Usherin is a large human protein best known for its link to Usher syndrome, and the target here is one of its fibronectin type-III domains, a compact fold built from β-strands. Its sequence is: EIYPPYNITVIGPYSIFVAWIPPGILIPEIPVEYNVLLNDGSVTPLAFSVGHHQSTLLENLTPFTQYEIRIQACQNGSCGVSSRMFVKTPEA

The binder is a small helical protein of 80 residues. The starting design reads: NNDSKASKQKFLDYADKKFNELYKLLKAGKKSKKEMLKVLKKQAKELRKEAKKYKSKVITKIAEEMIKTLKQMIDRFFSQ

Co-folded model of the target and the binder:
């Protein structure tokens, strides 16, 4: 239920900057919490809690690796996830 | 060092405050797109000035990407 635009920018072989816009269908006056969901195809995908922030820098990534990124937005324990966005880190 | 995790987080916290200021003005619905772009232009100057304090290419890049995100928010709000 979340389809915000992203800014996903590779900063270098080891890091990706991600920023998003609040979804248009948030319930007003209820605090939102965001998670960034990062998957490189391994069996242990990562979730990064970012609280109410609208951006984060993902670090300690692997060079030359395709990552799937989704933003999860939660209000009062009810969560939605964005579509999948793909980005690839360059070689080191 | 100015590329430390703490420095990057401190700048991200600053940028988030600027995001929230712009977002509140946008939600209030009292400004035209042109007026909102003027507010963004002022915020962009503030973001760039703050980023320069860190003397970091990474933090400068983050500032520019945040400015792009803020413009996307304005453009989306005024699209029908």
């Amino acid at each position: 239920e979340i389809y915000p635009p992203y800014n996903i920018t590779v900063i270098g072989p080891y890091s990706i900057f991600v920023a998003w816009i609040p979804p248009g269908i948030l319930i007003p006056e209820i605090p939102v919490e965001y998670n960034v969901l990062l998957n490189d195809g391994s069996v242990t995908p990562l979730a990064f809690s970012v609280g109410h922030h609208q951006s984060t820098l993902l670090e300690n990534l692997t060079p030359f690796t395709q990552y799937e990124i989704r933003i999860q937005a939660c209000q009062n324990g009810s969560c939605g996830v964005s579509s999948r966005m793909f980005v690839k880190t360059p070689e080191a | 060092n100015n590329d430390s995790k703490a420095s990057k987080q401190k700048f991200l916290d600053y940028a988030d405050k600027k995001f929230n200021e712009l977002y509140k003005l946008l939600k209030a619905g009292k400004k035209s797109k042109k007026e909102m772009l003027k507010v963004l232009k002022k915020q962009a100057k503030e973001l760039r000035k703050e980023a320069k304090k860190y003397k970091s290419k990474v933090i400068t890049k983050i500032a520019e990407e945040m400015i792009k995100t803020l413009k996307q928010m304005i453009d989306r709000f005024f699209s029908q």

Helices 1 and 3 of the binder supply all of its contacts; helix 2 doesn't touch the target. Helix 1 lies near the target's H53, L57 and E59. There the binder's K8 packs against L57 and forms a salt bridge with E59, while D13 and D16 hydrogen-bond to H53. Further along, the binder's F19 and Y23 rest on the target's P22. Helix 3 crosses the strands: V58 and K61 sit on the target's I11, I62 on F17, E65 on N7, T9 and F17, T69 on N7 and A19, and M73 and R76 on I21 and P5. The site is therefore mixed, with greasy patches beside polar groups and one clear negative charge at E59. Structures and verdicts alike are computed by a prediction model, not measured in an assay.

The first candidate makes two replacements, D16->E on helix 1 and E65->T on helix 3. It comes out ahead in the prediction and becomes the new reference. In the old design, E65 hydrogen-bonds to the target's N7 and T9 and packs on T9 and F17. T65 keeps a hydrogen bond to T9 and packs on N7 and F17, and the binder's neighbouring K68 now reaches N7 too. E16 gives up the hydrogen bond to H53 but still packs there and bonds to the backbone of Q54. A likely reason for the gain is that a small, uncharged side chain sits more easily beside F17 than a charged one, though the two replacements aren't separated.

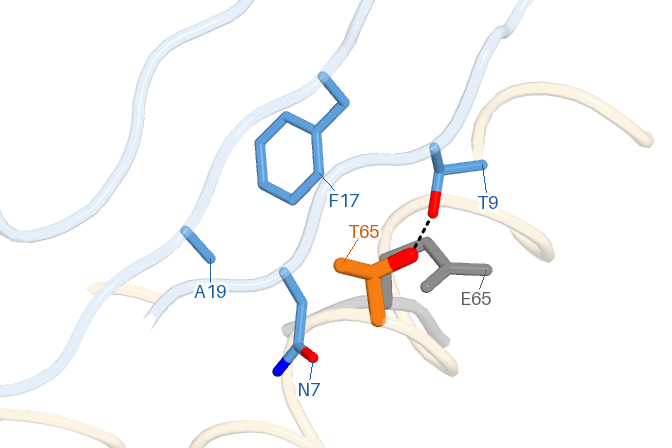
E65->T on the binder, old side chain in gray and new one in orange, with the target's N7, T9, F17 and A19 in blue. Dashes in these pictures mark polar contacts in a single prediction; the description keeps to bonds found in a majority of the models.

The next candidate takes that reference and adds I62->V and T65->D, both on helix 3. The modelled interaction gets much weaker, so the reference stays. In the reference, I62 packs on the target's F17, and T65 touches N7 and F17 while bonding to T9. The candidate has no reliable modelled pose, so its new contacts can't be read. One plausible cause is the negative charge D65 would bring next to greasy F17; the slimmer V62 may also contribute.

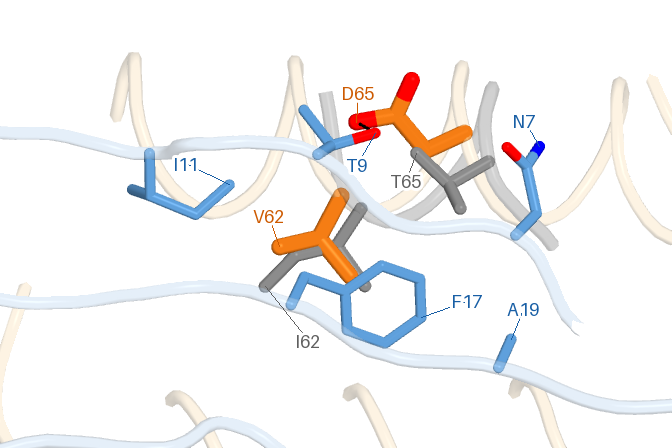
T65->D and I62->V on the binder, near the target's N7, T9, I11, F17 and A19.

Another candidate carries E16->D and K68->R. It comes out level with the reference, which is kept. D16 regains the hydrogen bond to the target's H53 and loses the one to the backbone of Q54. R68 trades packing on N7 for a hydrogen bond to T9, and R76 no longer touches P5. Since both replacements preserve charge, an even result is unsurprising.

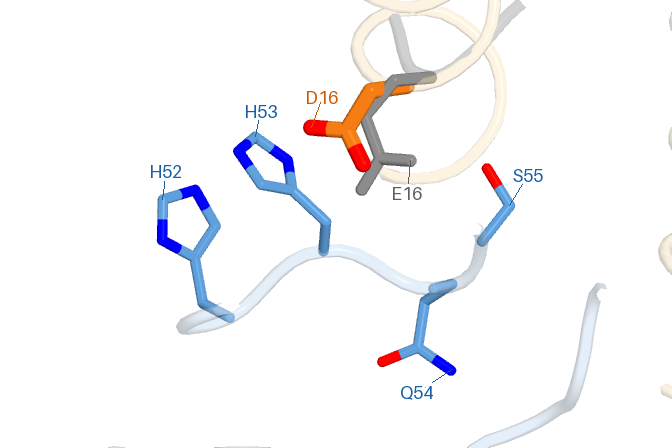
E16->D on the binder, with the target's H52, H53, Q54 and S55.

Four replacements come together in the following candidate: F19->K on helix 1, and V58->I, K61->R and R76->H on helix 3. This one is predicted to impair binding, and the reference holds. F19 had packed on the target's P22 and Q54; K19 keeps Q54, with a new hydrogen bond, but loses P22. I58 still covers I11. R61 gives up I11 while bonding to the backbone of V10, and H76 keeps I21 but not P5. The loss may come largely from putting a charged chain where an aromatic ring had met a proline, but the other changes could share in it.

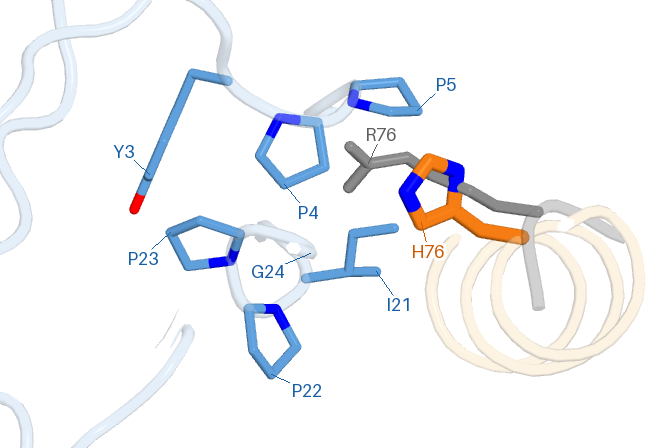
R76->H on the binder, with the target's Y3, P4, P5, I21, P22, P23 and G24.

K8->F on helix 1 is paired with K68->H on helix 3. The modelled interaction gets weaker, and the reference remains in place. F8 still packs on the target's L57, but the salt bridge K8 made with E59 is gone. H68 has only a faint contact with N7, and the binder's K61 drops its contact with I11. Phenylalanine has no charge to offer E59, which probably matters here.

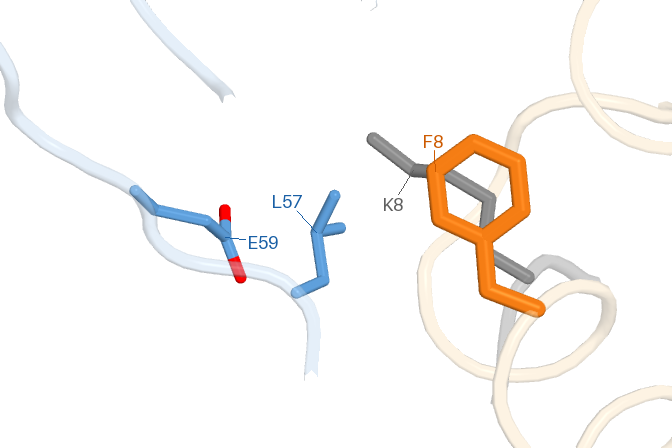
K8->F on the binder, with the target's L57 and E59.

The next candidate has M66->R and Q72->I, both on helix 3. It finishes about even with the reference, which isn't replaced. M66 packs on the target's F17; R66 does too, and adds packing and a hydrogen bond at S55. Meanwhile Q72 loses its hydrogen bond to N7, since isoleucine's side chain can't form one, and I72 makes only slight contacts. The gain at S55 and the loss at N7 may roughly cancel.

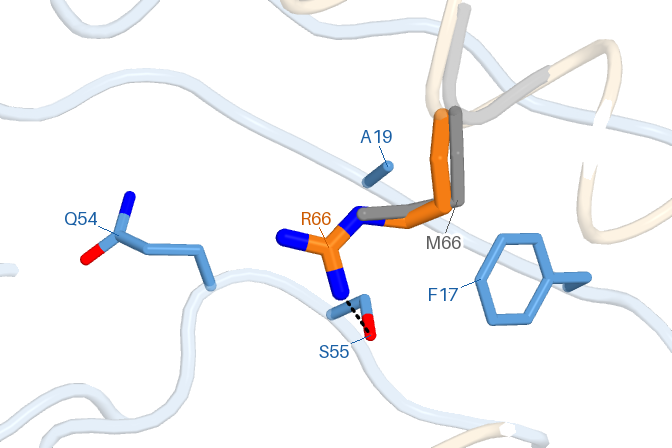
M66->R on the binder, with the target's F17, A19, Q54 and S55.

K8->Y, I62->T, T65->Q and R76->M arrive together in another candidate. It falls far behind in the prediction, so nothing is carried forward. The replaced residues had held the salt bridge to the target's E59, the packing on F17, the hydrogen bond to T9 and the contacts with P5 and I21. No trustworthy pose emerges, so what the new side chains do is unknown. Losing the positive charge opposite E59 is one likely cost, but the result can't be divided among the four.

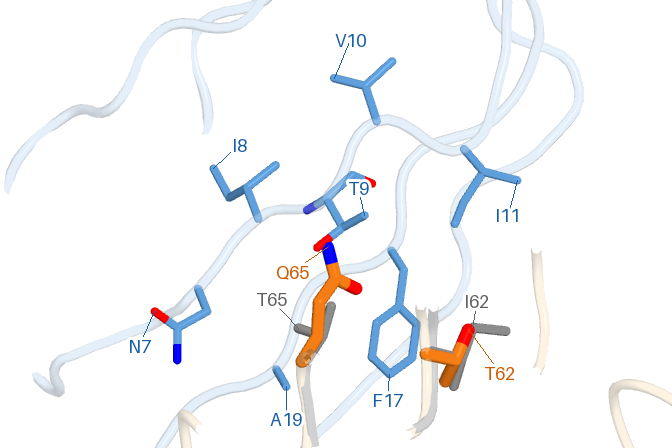
T65->Q and I62->T on the binder, laid onto the earlier design's pose, near the target's N7, I8, T9, V10, I11, F17 and A19.

Four more replacements follow in a single candidate: E16->G, T65->D, T69->I and R76->L. Its affinity is expected to be greatly reduced, and the reference stands. In the reference, E16 packs on the target's H53 and bonds to the backbone of Q54, while T69 hydrogen-bonds to N7 and packs on A19 and W20. Again the model gives no dependable pose. G16 has no side chain to cover H53, and D65 returns an acid to the neighbourhood of F17; either could hurt, and the contacts can't say which.

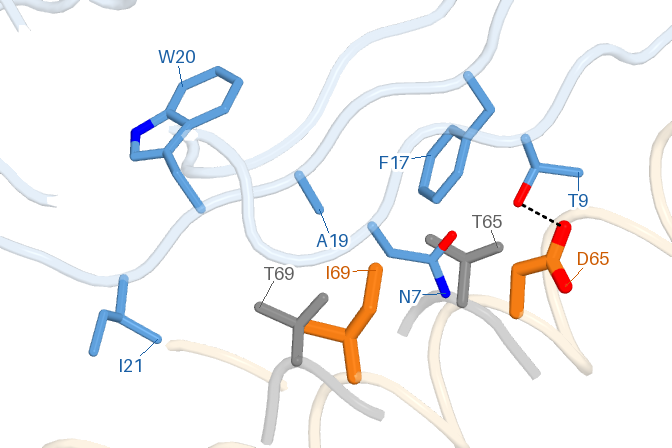
T65->D and T69->I on the binder, near the target's N7, T9, F17, A19, W20 and I21.

The following candidate combines K8->Q, F19->L, I62->T and K68->R. The modelled interaction again becomes far weaker, and the reference is unchanged. Q8 only grazes the target's L57 and E59, and L19 only grazes W20 and Q54, with the packing on P22 gone. T62 still packs on F17, R68 bonds to T9, and E16 gains a hydrogen bond to H53. A neutral glutamine can't replace the salt bridge to E59, which fits the drop, as does the loss of the aromatic ring at 19.

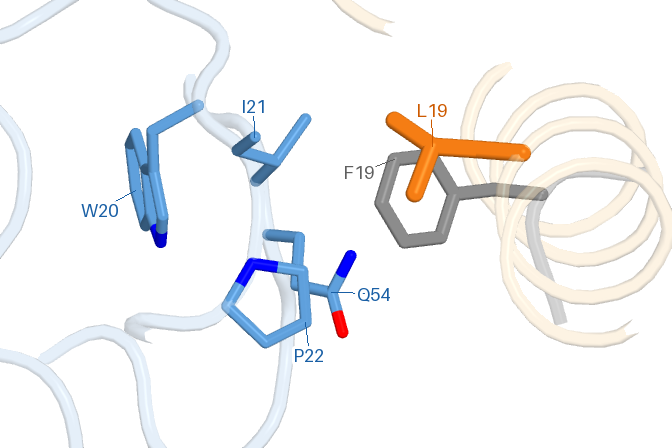
F19->L on the binder, with the target's W20, I21, P22 and Q54.

Next come Y23->L on helix 1 with K61->L, L70->M and R76->Y on helix 3. This candidate is predicted to improve binding, and it becomes the reference from here on. L23 packs on the target's P22 as Y23 did, and L61 covers T9 and I11 as K61 did. Position 70 makes no steady contact before or after. Y76 leaves P5 and I21 and packs on P4, while E16 now hydrogen-bonds to H53. A greasy leucine beside I11 seems a better match than a charged lysine, but no single replacement can claim the gain.

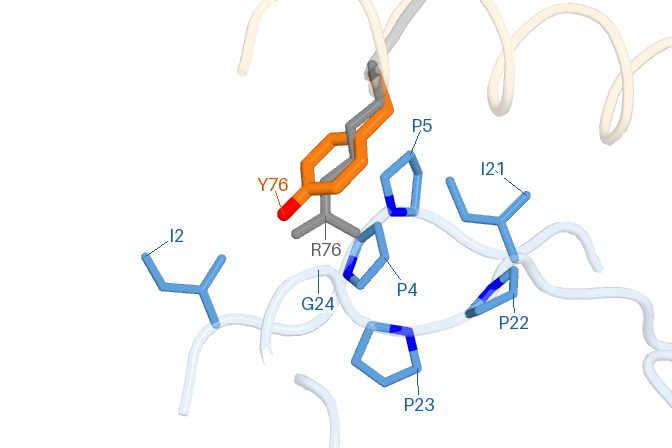
R76->Y on the binder, with the target's I2, P4, P5, I21, P22, P23 and G24.

Built on that new reference, a candidate makes the replacements E16->A, L61->E, T65->I and Q72->S. It comes out far behind, and the reference is kept. A16 still packs on the target's H53 but can't hydrogen-bond to it with its side chain. E61 bonds to T9 and loses its packing on I11. I65 keeps T9 and F17 but loses N7 and the hydrogen bond to T9, and S72 barely reaches N7. An acid in place of leucine beside I11 is a probable part of the trouble, among several losses.

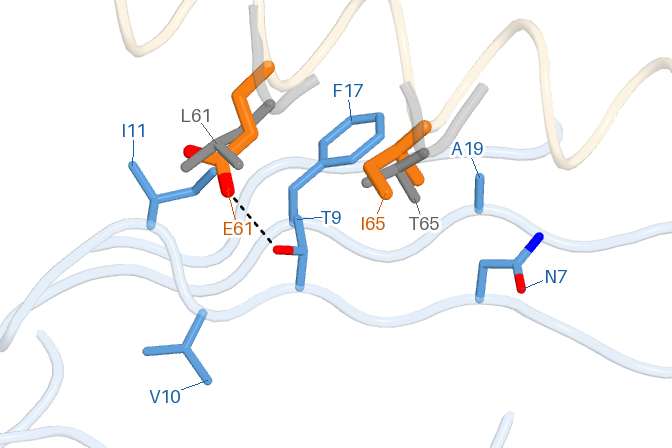
T65->I and L61->E on the binder, near the target's N7, T9, V10, I11, F17 and A19.

Then E16->Y, T65->M, M66->I and M73->Y are tried as a set. Predicted binding is much poorer, and the reference survives. Y16 packs on the target's H53 without the hydrogen bond, and M65 packs on N7 and F17 but no longer bonds to T9. I66 still meets F17, and Y73 covers I21 and adds P22. L61 loses I11. Greasy packing largely persists, so the lost polar contacts are a reasonable suspect.

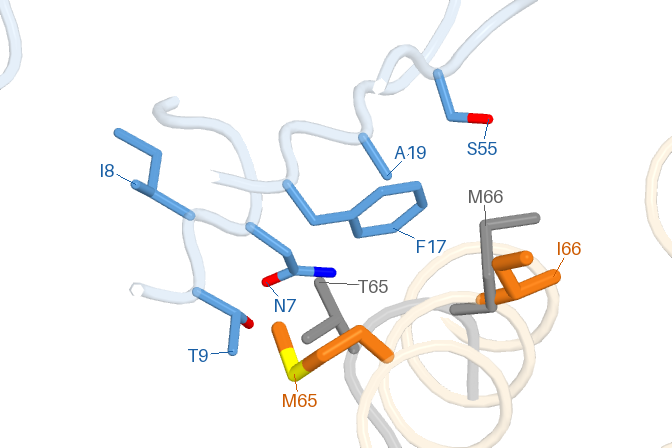
T65->M and M66->I on the binder, near the target's N7, I8, T9, F17, A19 and S55.

T69->K and Q72->L, both on helix 3, make up another candidate. The modelled interaction weakens greatly, and the reference is retained. K69 packs on the target's A19, W20 and I21 and hydrogen-bonds to Q54 and to the backbone of W20. Yet both replaced residues had bonded to N7, and neither new one does. On helix 1, F19 lets go of Q54 and L23 of P22. The longer, charged lysine may disturb the fit around it, though the contacts alone don't fully explain so large a drop.

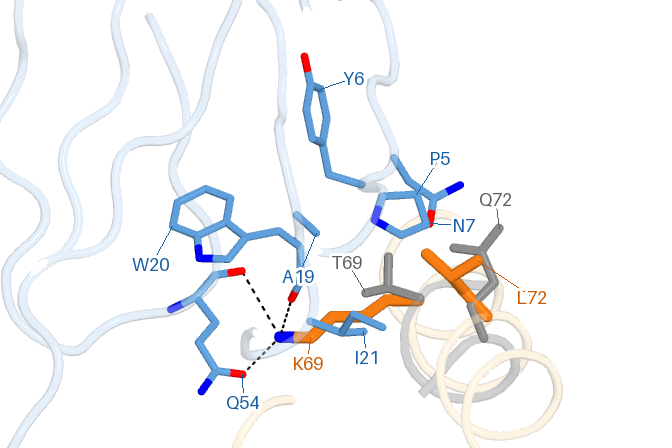
T69->K and Q72->L on the binder, near the target's P5, Y6, N7, A19, W20, I21 and Q54.

Another set joins L61->K, K68->E, T69->I and Y76->N. It is expected to reduce affinity sharply, so the reference doesn't change. K61 still packs on the target's T9 and I11 and bonds to the backbone of I11. I69 packs on Y6, A19, W20 and I21 but can't make T69's hydrogen bond to N7. E68 and N76 make only weak contacts, and Q72 loses its own bond to N7. Losing polar contact with N7 is a plausible reason, shared among the changes.

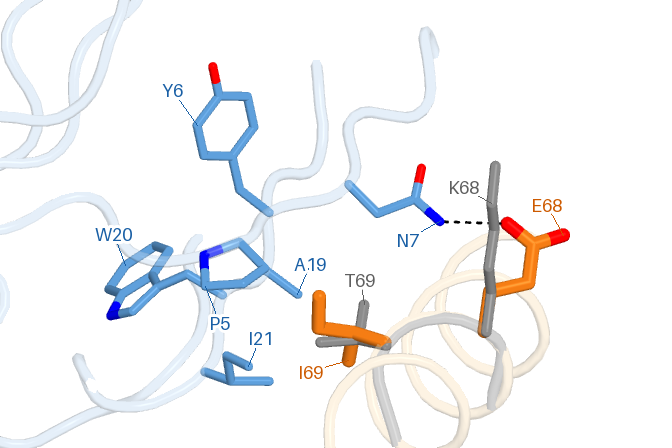
T69->I and K68->E on the binder, near the target's P5, Y6, N7, A19, W20 and I21.

On helix 1, D13->N and E16->D are changed together. The prediction shows no real difference, and the reference is kept. Residue 13 has no steady contact with the target in either version. D16 packs on H53 and hydrogen-bonds to it, just as E16 does. Aspartate and glutamate carry the same charge, which fits the even outcome.

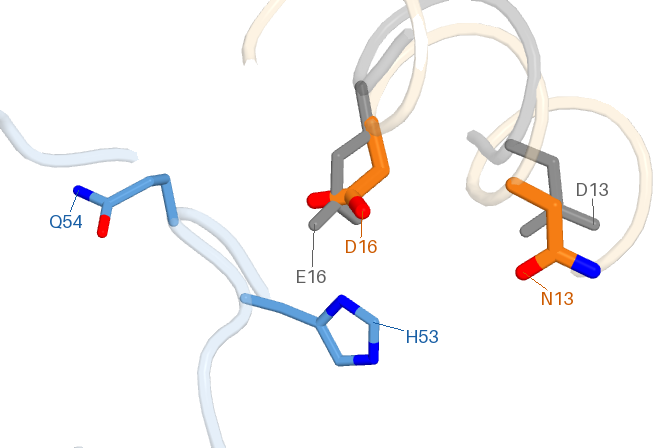
E16->D and D13->N on the binder, with the target's H53 and Q54.

T69->K appears again, this time with Y76->F. The candidate lands far behind the reference, which holds its place. K69 packs on the target's A19 and W20 and bonds to the backbone of W20 and Q54, but gives up N7. F76 stays on P4 and adds I25. As before with K69, F19 loses Q54 and L23 loses P22. The bulk and charge of lysine remain a fair suspect, even though it forms new hydrogen bonds.

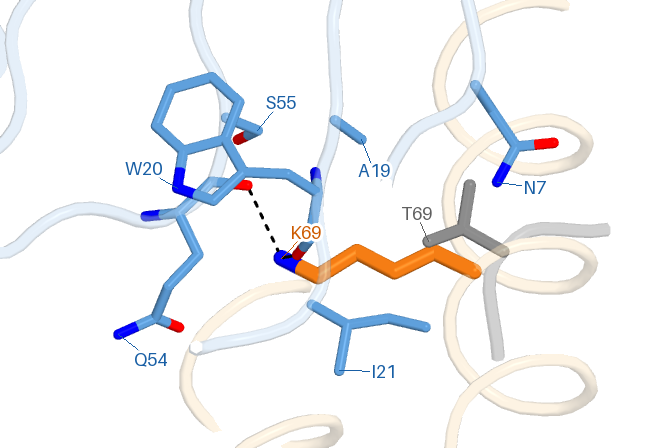
T69->K on the binder, with the target's N7, A19, W20, I21, Q54 and S55.

The pair K68->E and T69->S is predicted to impair binding, and the reference stays ahead. E68 still packs on the target's N7. S69 hydrogen-bonds to the backbone of W20, but loses both the bond to N7 and the packing on A19 and W20. Serine lacks threonine's methyl group, which may account for the lost packing; the reversed charge at 68 could matter too.

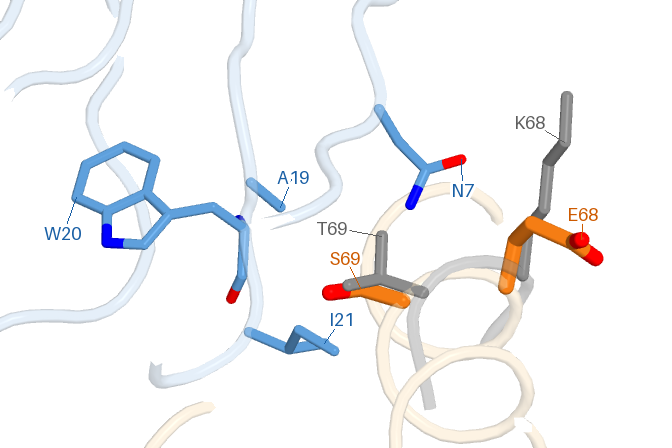
T69->S and K68->E on the binder, with the target's N7, A19, W20 and I21.

The overall best is therefore the candidate that brought in Y23->L, K61->L, L70->M and R76->Y on top of D16->E and E65->T. Its predicted binding is far better than the starting design's. Its sequence is: NNDSKASKQKFLDYAEKKFNELLKLLKAGKKSKKEMLKVLKKQAKELRKEAKKYKSKVITLIAETMIKTMKQMIDYFFSQ

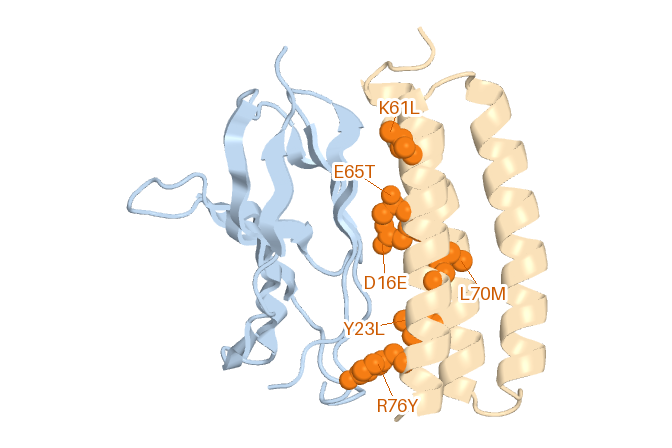
The whole complex, target in pale blue and binder in pale orange, with the side chains that differ from the start shown as orange spheres.

What does this target want from a binder? The predictions favor a helix 3 that is greasy at its edges and politely polar in the middle. At 65, facing N7, T9 and F17, threonine is preferred: the designs with glutamate, aspartate, glutamine, isoleucine or methionine there all come out behind, though always with other changes. Threonine also looks best at 69, where it can bond to N7 and pack on A19 and W20; isoleucine, lysine and serine each appear only in weaker candidates. At 61, leucine suits T9 and I11, and charged side chains are best avoided. Isoleucine at 62 is the safe choice against F17, since valine and threonine occur only in sets that lose heavily.

On helix 1, the predictions favor a lysine at 8, packed on L57 and paired with E59; phenylalanine, tyrosine and glutamine all accompany losses. Position 16 wants an acid near H53, and either aspartate or glutamate will do. Position 19 wants phenylalanine against P22 and Q54, while leucine at 23 serves well on P22.

Other positions are looser or less certain. Arginine at 66 or 68 appears in candidates that hold level, but glutamate or histidine at 68 appears only in weaker ones. Glutamine at 72 offers a useful bond to N7, yet isoleucine there was tolerated alongside R66. Tyrosine at 76 belongs to the best design, but its own share of the gain is unknown. The broadest caution is that new contacts don't guarantee a better prediction: K69 gained hydrogen bonds and still came with large losses. It pays to check what a replacement gives up, especially at N7, as well as what it adds.